# Nanobody mutations at a helical site on FliT

The target is flagellar protein FliT from Desulfovibrionaceae, possibly a single domain of it: MTARSLMLDKALSIGRRELGCLSEGDVFAAEKLAHDRERILDEAIGDLSRESLQVLADKLVEMKSLHDEITDEARRLRETLRQDLTSMKRKNRRIAGYSYGAGNMPRLAKERFLNKES

The starting binder is a nanobody of 125 residues: QVQLVESGGGSVQAGGSLRLSCAASGSVYRYKIMGWFRQAPGKEREGVAALRVFIEKPYYADSVKGRFTVSLDNAKNTVYLQMNSLKPEDTALYYCAAGGPSRRNFLSPSGYAYWGQGTQVTVSA

Co-folded model of the target and the binder:
Amino acid sequence: MTARSLMLDKALSIGRRELGCLSEGDVFAAEKLAHDRERILDEAIGDLSRESLQVLADKLVEMKSLHDEITDEARRLRETLRQDLTSMKRKNRRIAGYSYGAGNMPRLAKERFLNKES
Amino acid sequence: QVQLVESGGGSVQAGGSLRLSCAASGSVYRYKIMGWFRQAPGKEREGVAALRVFIEKPYYADSVKGRFTVSLDNAKNTVYLQMNSLKPEDTALYYCAAGGPSRRNFLSPSGYAYWGQGTQVTVSA
């Protein structure tokens, strides 16, 4: 419908793909998708008006729910890979870092999104 | 509040099929994890199937793998359990649950926040 609505739909689509990658252990693909999702969200939710918030509310709630699950999945994967690395350290297998770290929220886009919920 | 309404239960002979539905009062994406559980008389409630709704990734108890399929209709906020090749051992009260555990043990009842009233499935020999 609107340009912002289309951008949110794109961010949701990227986030679903990101979550799928994380659930399969593909940290590199997930990190690239996370970067794209954050960029689009920054553009979509920048300077939202009250009217835009009302129209986009359901999508924003869905986006927050998806972000929470992505965060939880990243933590789950990090713990699994840490355990695997401990058992295989002599073979020099390495985990490419997922950028989130345990417990951390992504960046300013997330903070602006959360602040506009109120 | 959250409301989950199960339907589709009934009586069927062994080898038959039933499809259970769980209609949620809000977006299933808000709950992230939906699950199906069952409880036979004299037994503890056990996990049957679970669905991670954003990626539609299913999890099944070993006793139902290959026979049961969980799916989602996001437009209707409804989760389905297709039960094929039913056995008398599948006789139970079946519950829909939402808001399951975020990390693992998706078939554990203790991890789910919201529960339906249940629908009876009876499979005769």

The site is a helical surface where the target's acidic E62, E69, D72 and E73 lie alongside hydrophobic L19 and L66 and basic R16 and R76. All structures and effects on binding described here are computed rather than measured. Numbering is sequential along each chain and follows no antibody scheme.

In the starting binder's CDR1, Y29 rests on target E62 and has a backbone hydrogen bond with S65, while K32 lies against target E69. In CDR2, R52 forms salt bridges with target E69 and E73, close to the like charge of R76. Binder F54 sits among target R16, E62, S65 and L66, and binder I55 meets target L19. In CDR3, S102 contacts target D72 and has a backbone hydrogen bond with R76, which binder R103 also touches.

Each variant is made from the working design, meaning the best binder so far, and compared with it. All mutations are in the binder.

## K32T + S102Y + R103D

With K32T + S102Y + R103D, the binder is predicted to grip the target worse. The original residues touch target E69, D72 and R76, and the variant has no reliable pose to show what replaces those contacts. Disturbing them may explain the loss, but no single mutation can be blamed. The starting binder remains the working design.

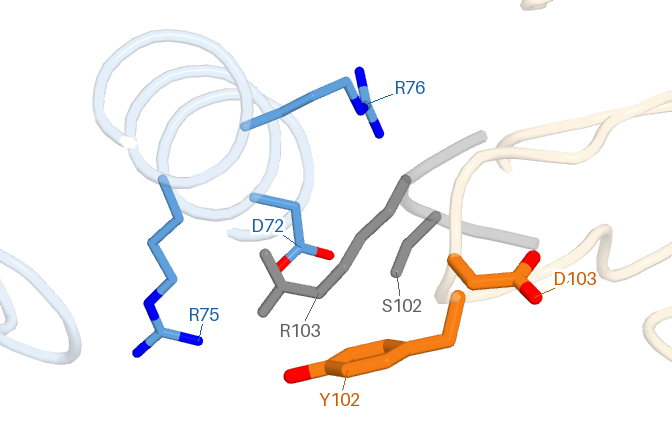
S102Y + R103D overlaid on the earlier pose near target D72, R75 and R76, with old side chains gray, new ones orange and target residues blue. These views use one predicted model apiece and draw its polar contacts as dashes; the description keeps to bonds found in a majority of the models.

## G100P

Against the working design, G100P is predicted to win on binding. Neither glycine nor proline at this CDR3 position keeps a steady contact with the target, although binder R104 now settles against target R76. Proline restricts the backbone where glycine leaves it flexible, so it may help hold the loop in a useful shape. G100P is carried forward.

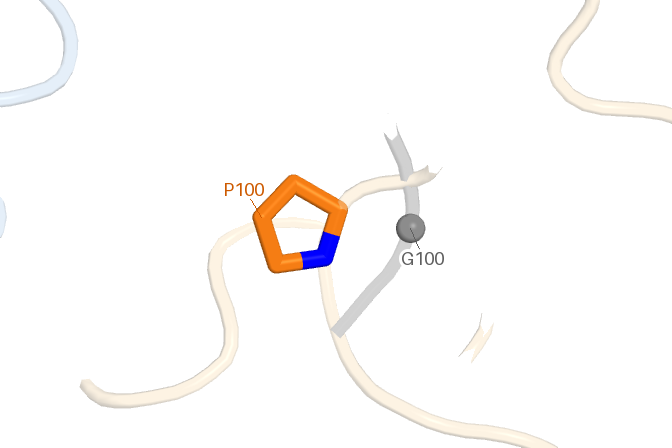
G100P, with no target residue near enough to draw.

## Y29K + R30I + F54M

The binder bearing Y29K + R30I + F54M is expected to stick far worse than the working design. Before the change, binder Y29 contacts target R16, E62 and S65, binder R30 leans on target V61, and F54 sits in its patch around target L66. The variant cannot be placed with confidence. Losing both aromatic rings is a plausible cause, and the set is dropped.

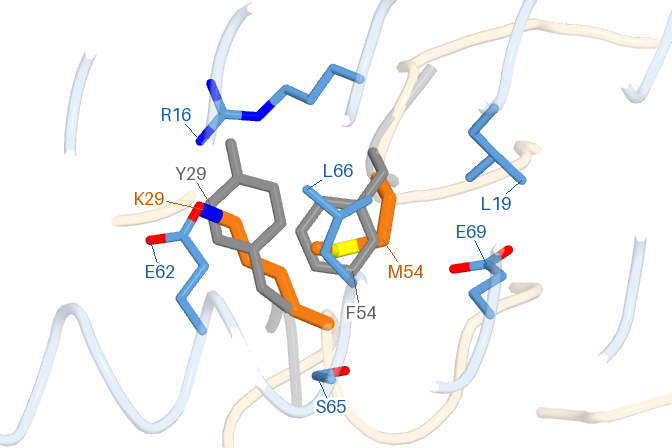
F54M + Y29K with target R16, L19, E62, S65, L66 and E69.

## K32A

K32A seems to hurt predicted binding badly. The CDR1 lysine lies against target S65 and E69, whereas the alanine variant has no dependable pose. In this background, the binder may rely on the lysine's reach or on its positive charge near an acidic stretch of helix. The working design keeps K32.

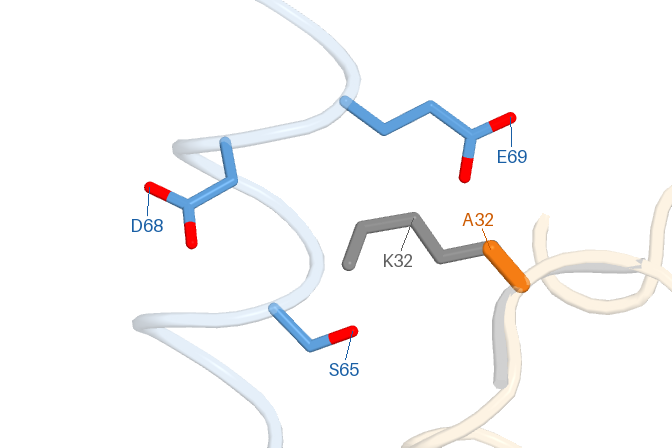
K32A overlaid on the earlier pose, with target S65, D68 and E69.

## R30K + R103S + S108D

With R30K + R103S + S108D, the modelled grip is about the same. Binder R30 rests on target V61, while its lysine replacement only grazes target S65. CDR3 positions 103 and 108 have no lasting target contact before or after, which fits the neutral result. The variant is not adopted.

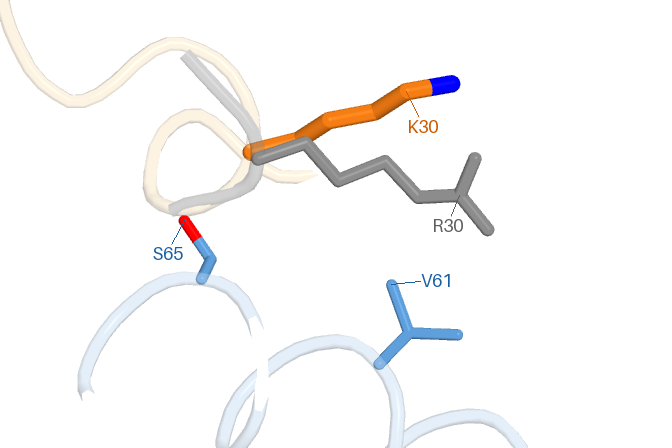
R30K with target V61 and S65.

## I55V

Against the working design, I55V is predicted to lose heavily. The CDR2 isoleucine meets target L19, and with valine no trustworthy pose emerges. Valine is also branched and hydrophobic but has one carbon fewer, which suggests that this contact depends on a close fit. I55 stays.

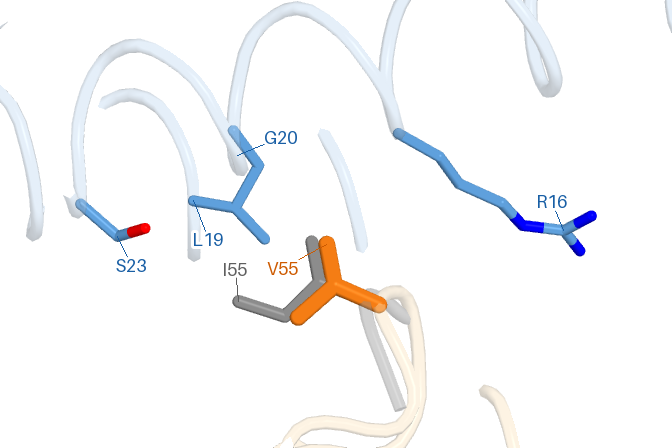
I55V overlaid on the earlier pose, with target R16, L19, G20 and S23.

## Y29F + R30Y + F54L

The binder bearing Y29F + R30Y + F54L is computed to stick far worse than the working design. Position 29 loses its hydroxyl, position 30 loses its charge beside target V61, and position 54 loses the ring that meets target R16, E62, S65 and L66. The new pose is uncertain. Leucine may be a poor substitute for a flat ring, but its effect is not isolated. None of the mutations is kept.

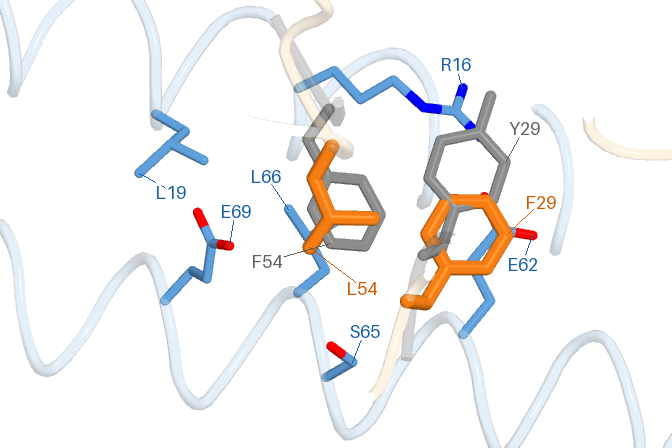
F54L + Y29F with target R16, L19, E62, S65, L66 and E69.

## V28T + R30S + K32S

V28T + R30S + K32S appears to do great harm to predicted binding. Binder V28 has no steady contact, but R30 reaches target V61 and K32 reaches target S65 and E69. The variant lacks a credible pose, perhaps because two long, positive CDR1 side chains are shortened with nothing to compensate. The working design is unchanged.

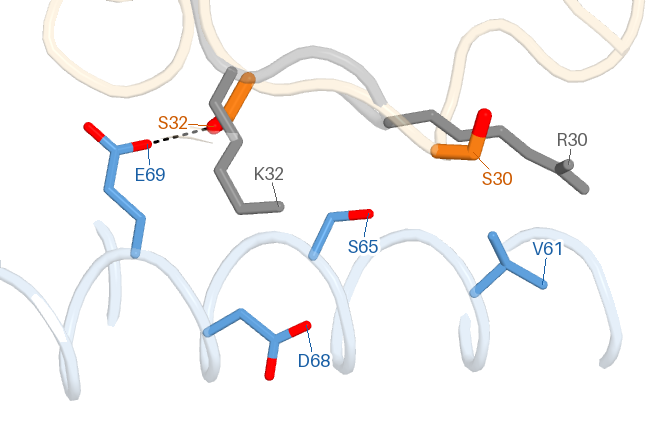
K32S + R30S with target V61, S65, D68 and E69.

## Y29W + R30H + F54E

With Y29W + R30H + F54E, the binder is predicted to grip far worse. The old residues cover target R16, V61, E62, S65 and L66, and the new ones cannot be located reliably. Glutamate at 54 would bring a negative charge beside target L66 and E62, which looks unfavorable, though the CDR1 mutations may also contribute. The set is discarded.

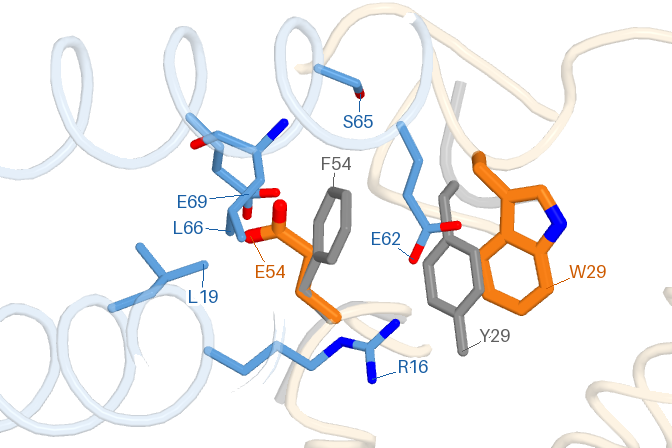
F54E + Y29W overlaid on the earlier pose, with target R16, L19, E62, S65, L66 and E69.

## K32A + P101R + R103S

Against the working design, K32A + P101R + R103S comes out ahead in predicted binding. Where P101 has no steady contact, the new CDR3 arginine lies along target D68 and forms a salt bridge with D72, despite the nearby like charge of target R75. Binder A32 still touches target E69 but not S65, and position 103 stays out of contact. Elsewhere, binder S27 gains a hydrogen bond to target E62, F54 trades target E62 for L19 and E69, and Y29 loses its backbone bond with target S65.

K32A alone is predicted to be very damaging, so its companions evidently compensate. The new salt bridge is a plausible reason, although P101R is never tried alone. All three mutations are carried forward.

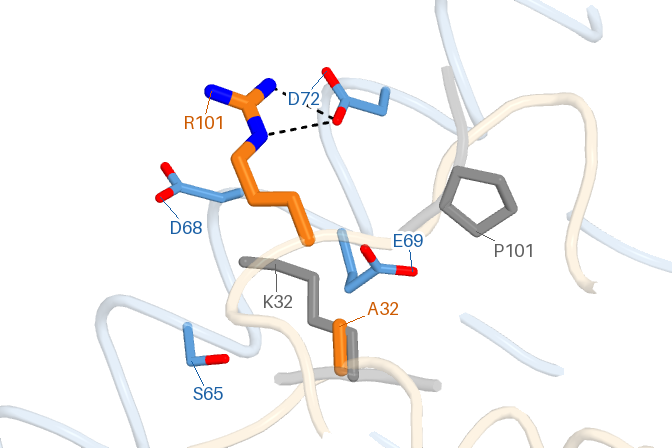
K32A + P101R with target S65, D68, E69 and D72.

## S110A

S110A seems not to matter for predicted binding. Neither serine nor alanine at this CDR3 position engages the target steadily, so the hydroxyl probably adds little to the interface. The working design keeps S110.

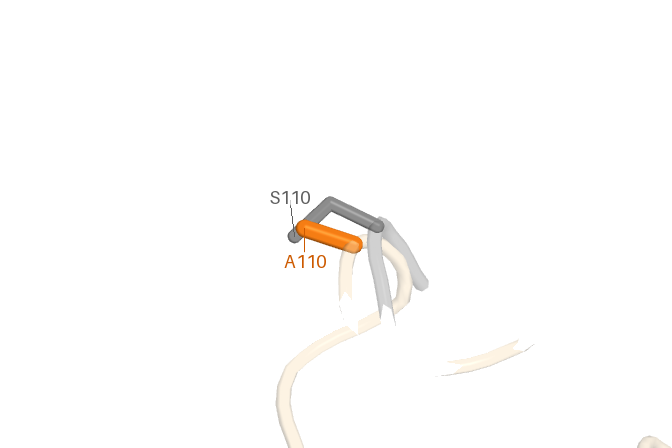
S110A, with no target residue near enough to draw.

## Y31R + R52G + R101F

With Y31R + R52G + R101F, the computed grip is far worse. Binder Y31 only brushes target S65, but R52 and R101 supply the salt bridges to target E69, E73 and D72. Neither glycine nor phenylalanine can pair with those carboxylates, and no convincing pose is found. Lost charge pairing is the likeliest explanation, though the effects cannot be separated. The variant is dropped.

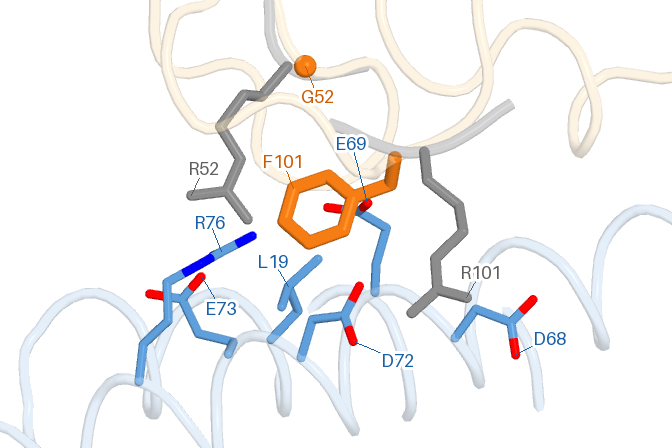
R101F + R52G overlaid on the earlier pose, with target L19, D68, E69, D72, E73 and R76.

## Y31L

Against the working design, Y31L is expected to win on binding. The tyrosine skims target S65 and the leucine has no stable contact, so the gain is probably indirect, through a resettling of CDR1. Binder Y29 gains target D58 and leaves R16, while binder R30 exchanges its contact with target V61 for a backbone hydrogen bond with S65. Target E62 regains binder F54 and loses its hydrogen bond with binder S27. Y31L joins the working design.

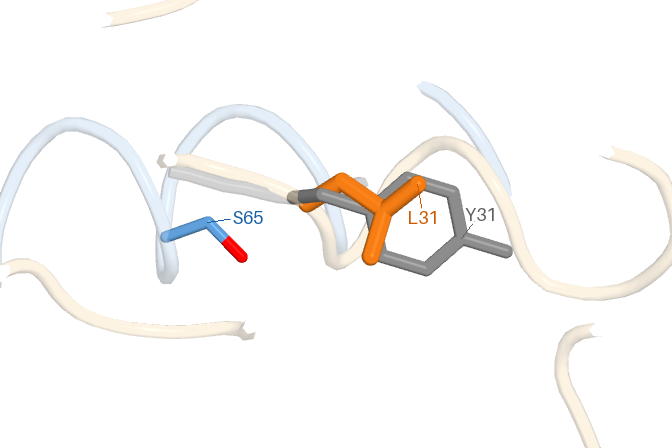
Y31L with target S65.

## R30K

The binder bearing R30K is predicted to stick about as well as the working design. Both residues make the backbone hydrogen bond with target S65, an interaction that need not depend on the side chain. Binder P100 also picks up a backbone bond with target S65, without a clear benefit. R30K is not adopted.

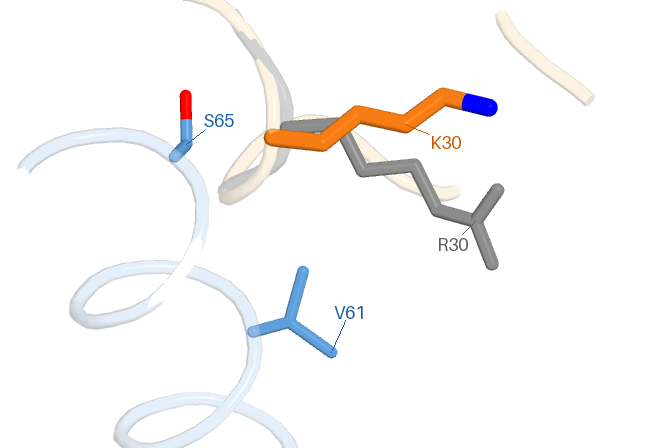
R30K with target V61 and S65.

## I55M

I55M seems to hurt modelled binding. Methionine keeps the contact with target L19 and extends to S23, so the contacts alone do not explain the loss. Taken with I55V, the result suggests that isoleucine's particular shape suits this spot better than a smaller or more flexible side chain. I55 is retained.

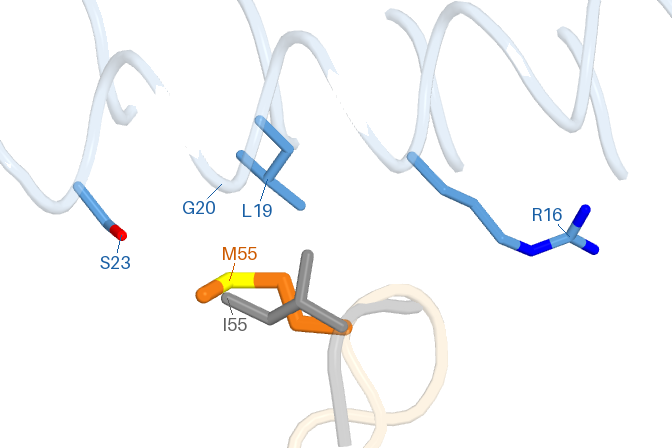
I55M with target R16, L19, G20 and S23.

## Y29S + R30M + R104S

With Y29S + R30M + R104S, the binder is predicted to grip better. Serine at 29 keeps the contact with target D58 but gives up E62, and methionine at 30 preserves the backbone bond with target S65. Binder R104 has no steady contact by this stage, and its serine replacement just grazes target R76. These small shifts do not account for the gain or single out a mutation. All three are carried forward.

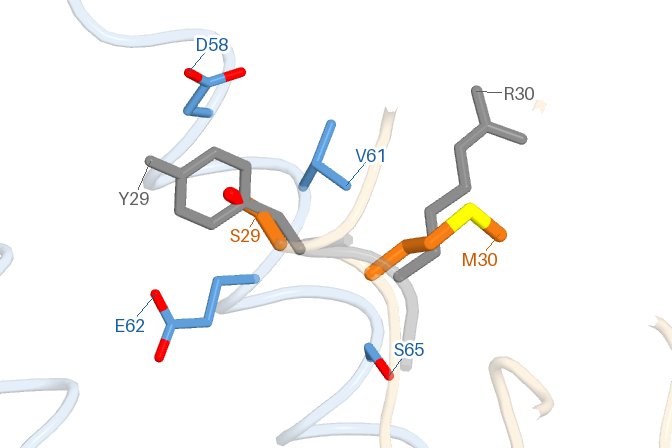
Y29S + R30M with target D58, V61, E62 and S65.

## S29Y + A32K + F54N

Against the working design, S29Y + A32K + F54N loses by a wide margin in predicted binding. Binder S29 and A32 touch target D58 and E69 respectively, while F54 spans target R16, L19, E62, S65, L66 and E69. The variant has no well-defined pose. Replacing the ring with a small polar amide is the natural suspect, but the restored tyrosine and lysine may also fit poorly in the altered loops. The set is not kept.

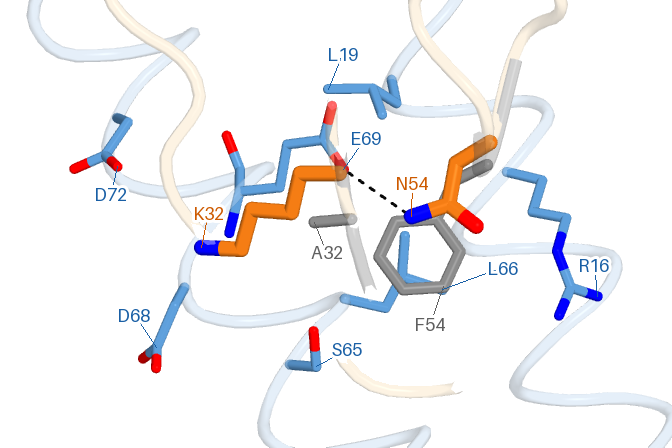
F54N + A32K with target R16, L19, S65, L66, D68, E69 and D72.

## S102H

The binder bearing S102H is expected to stick worse than the working design. The CDR3 serine holds target E69 through both backbone and side-chain hydrogen bonding. Histidine still hydrogen-bonds to E69 and rests against it, but the backbone bond disappears, and binder A32 and F54 both lose touch with that glutamate. The larger side chain may crowd this part of the interface. S102 stays.

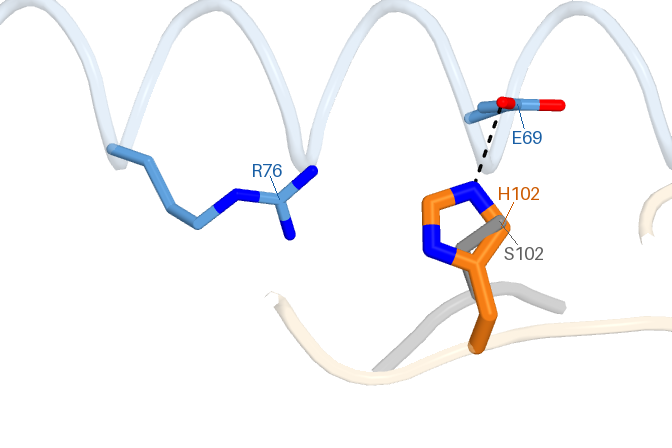
S102H with target E69 and R76.

## Y29S + R30M + Y31L + K32A + G100P + P101R + R103S + R104S

The best design overall combines these mutations: QVQLVESGGGSVQAGGSLRLSCAASGSVSMLAIMGWFRQAPGKEREGVAALRVFIEKPYYADSVKGRFTVSLDNAKNTVYLQMNSLKPEDTALYYCAAGPRSSSNFLSPSGYAYWGQGTQVTVSA

It is predicted to bind far better than the starting nanobody, and its interface is modelled with confidence.

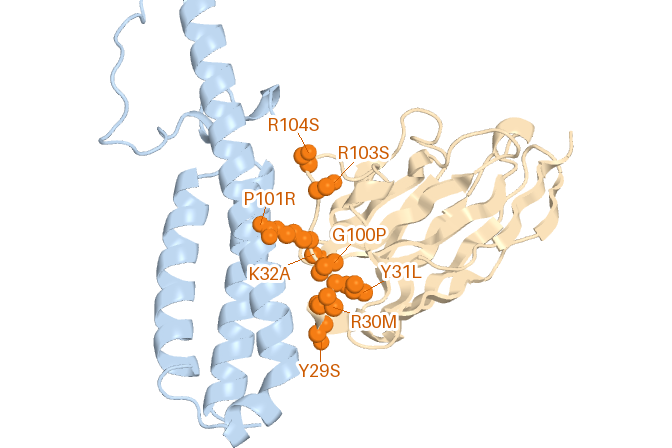
The whole final complex, with the target pale blue, the binder pale orange and the side chains that differ from the start as orange spheres.

## What this target wants from a binder

The predictions favor a hydrophobic CDR2 anchor flanked by positive charges. Binder F54 lays an aromatic ring across the patch around target L19 and L66, and I55 fits beside it on L19. Binder R52 pairs with target E69 and E73, K57 with target E24, and R101 with target D72 while also resting on D68. Both binder arginines appear to tolerate a nearby target arginine.

Around this anchor, the predictions favor small side chains and backbone hydrogen bonds. Serine suits binder position 102 at target E69, while binder M30 and P100 make backbone bonds with target S65. Proline at 100 and leucine at 31 each improve predicted binding as single mutations, probably by shaping their loops. Binder position 29 can be as small as serine against target D58, and position 30 need not be charged. Alanine at 32 is favored only in the company of P101R + R103S.

The predictions argue against valine or methionine at 55, histidine at 102, and shortening K32 without compensation. Every variant that replaces F54, and the one that removes both R52 and R101, is also predicted to bind far worse. Those variants carry other mutations too, so the case for keeping the ring and the arginines rests on their modelled contacts as well as on the outcomes.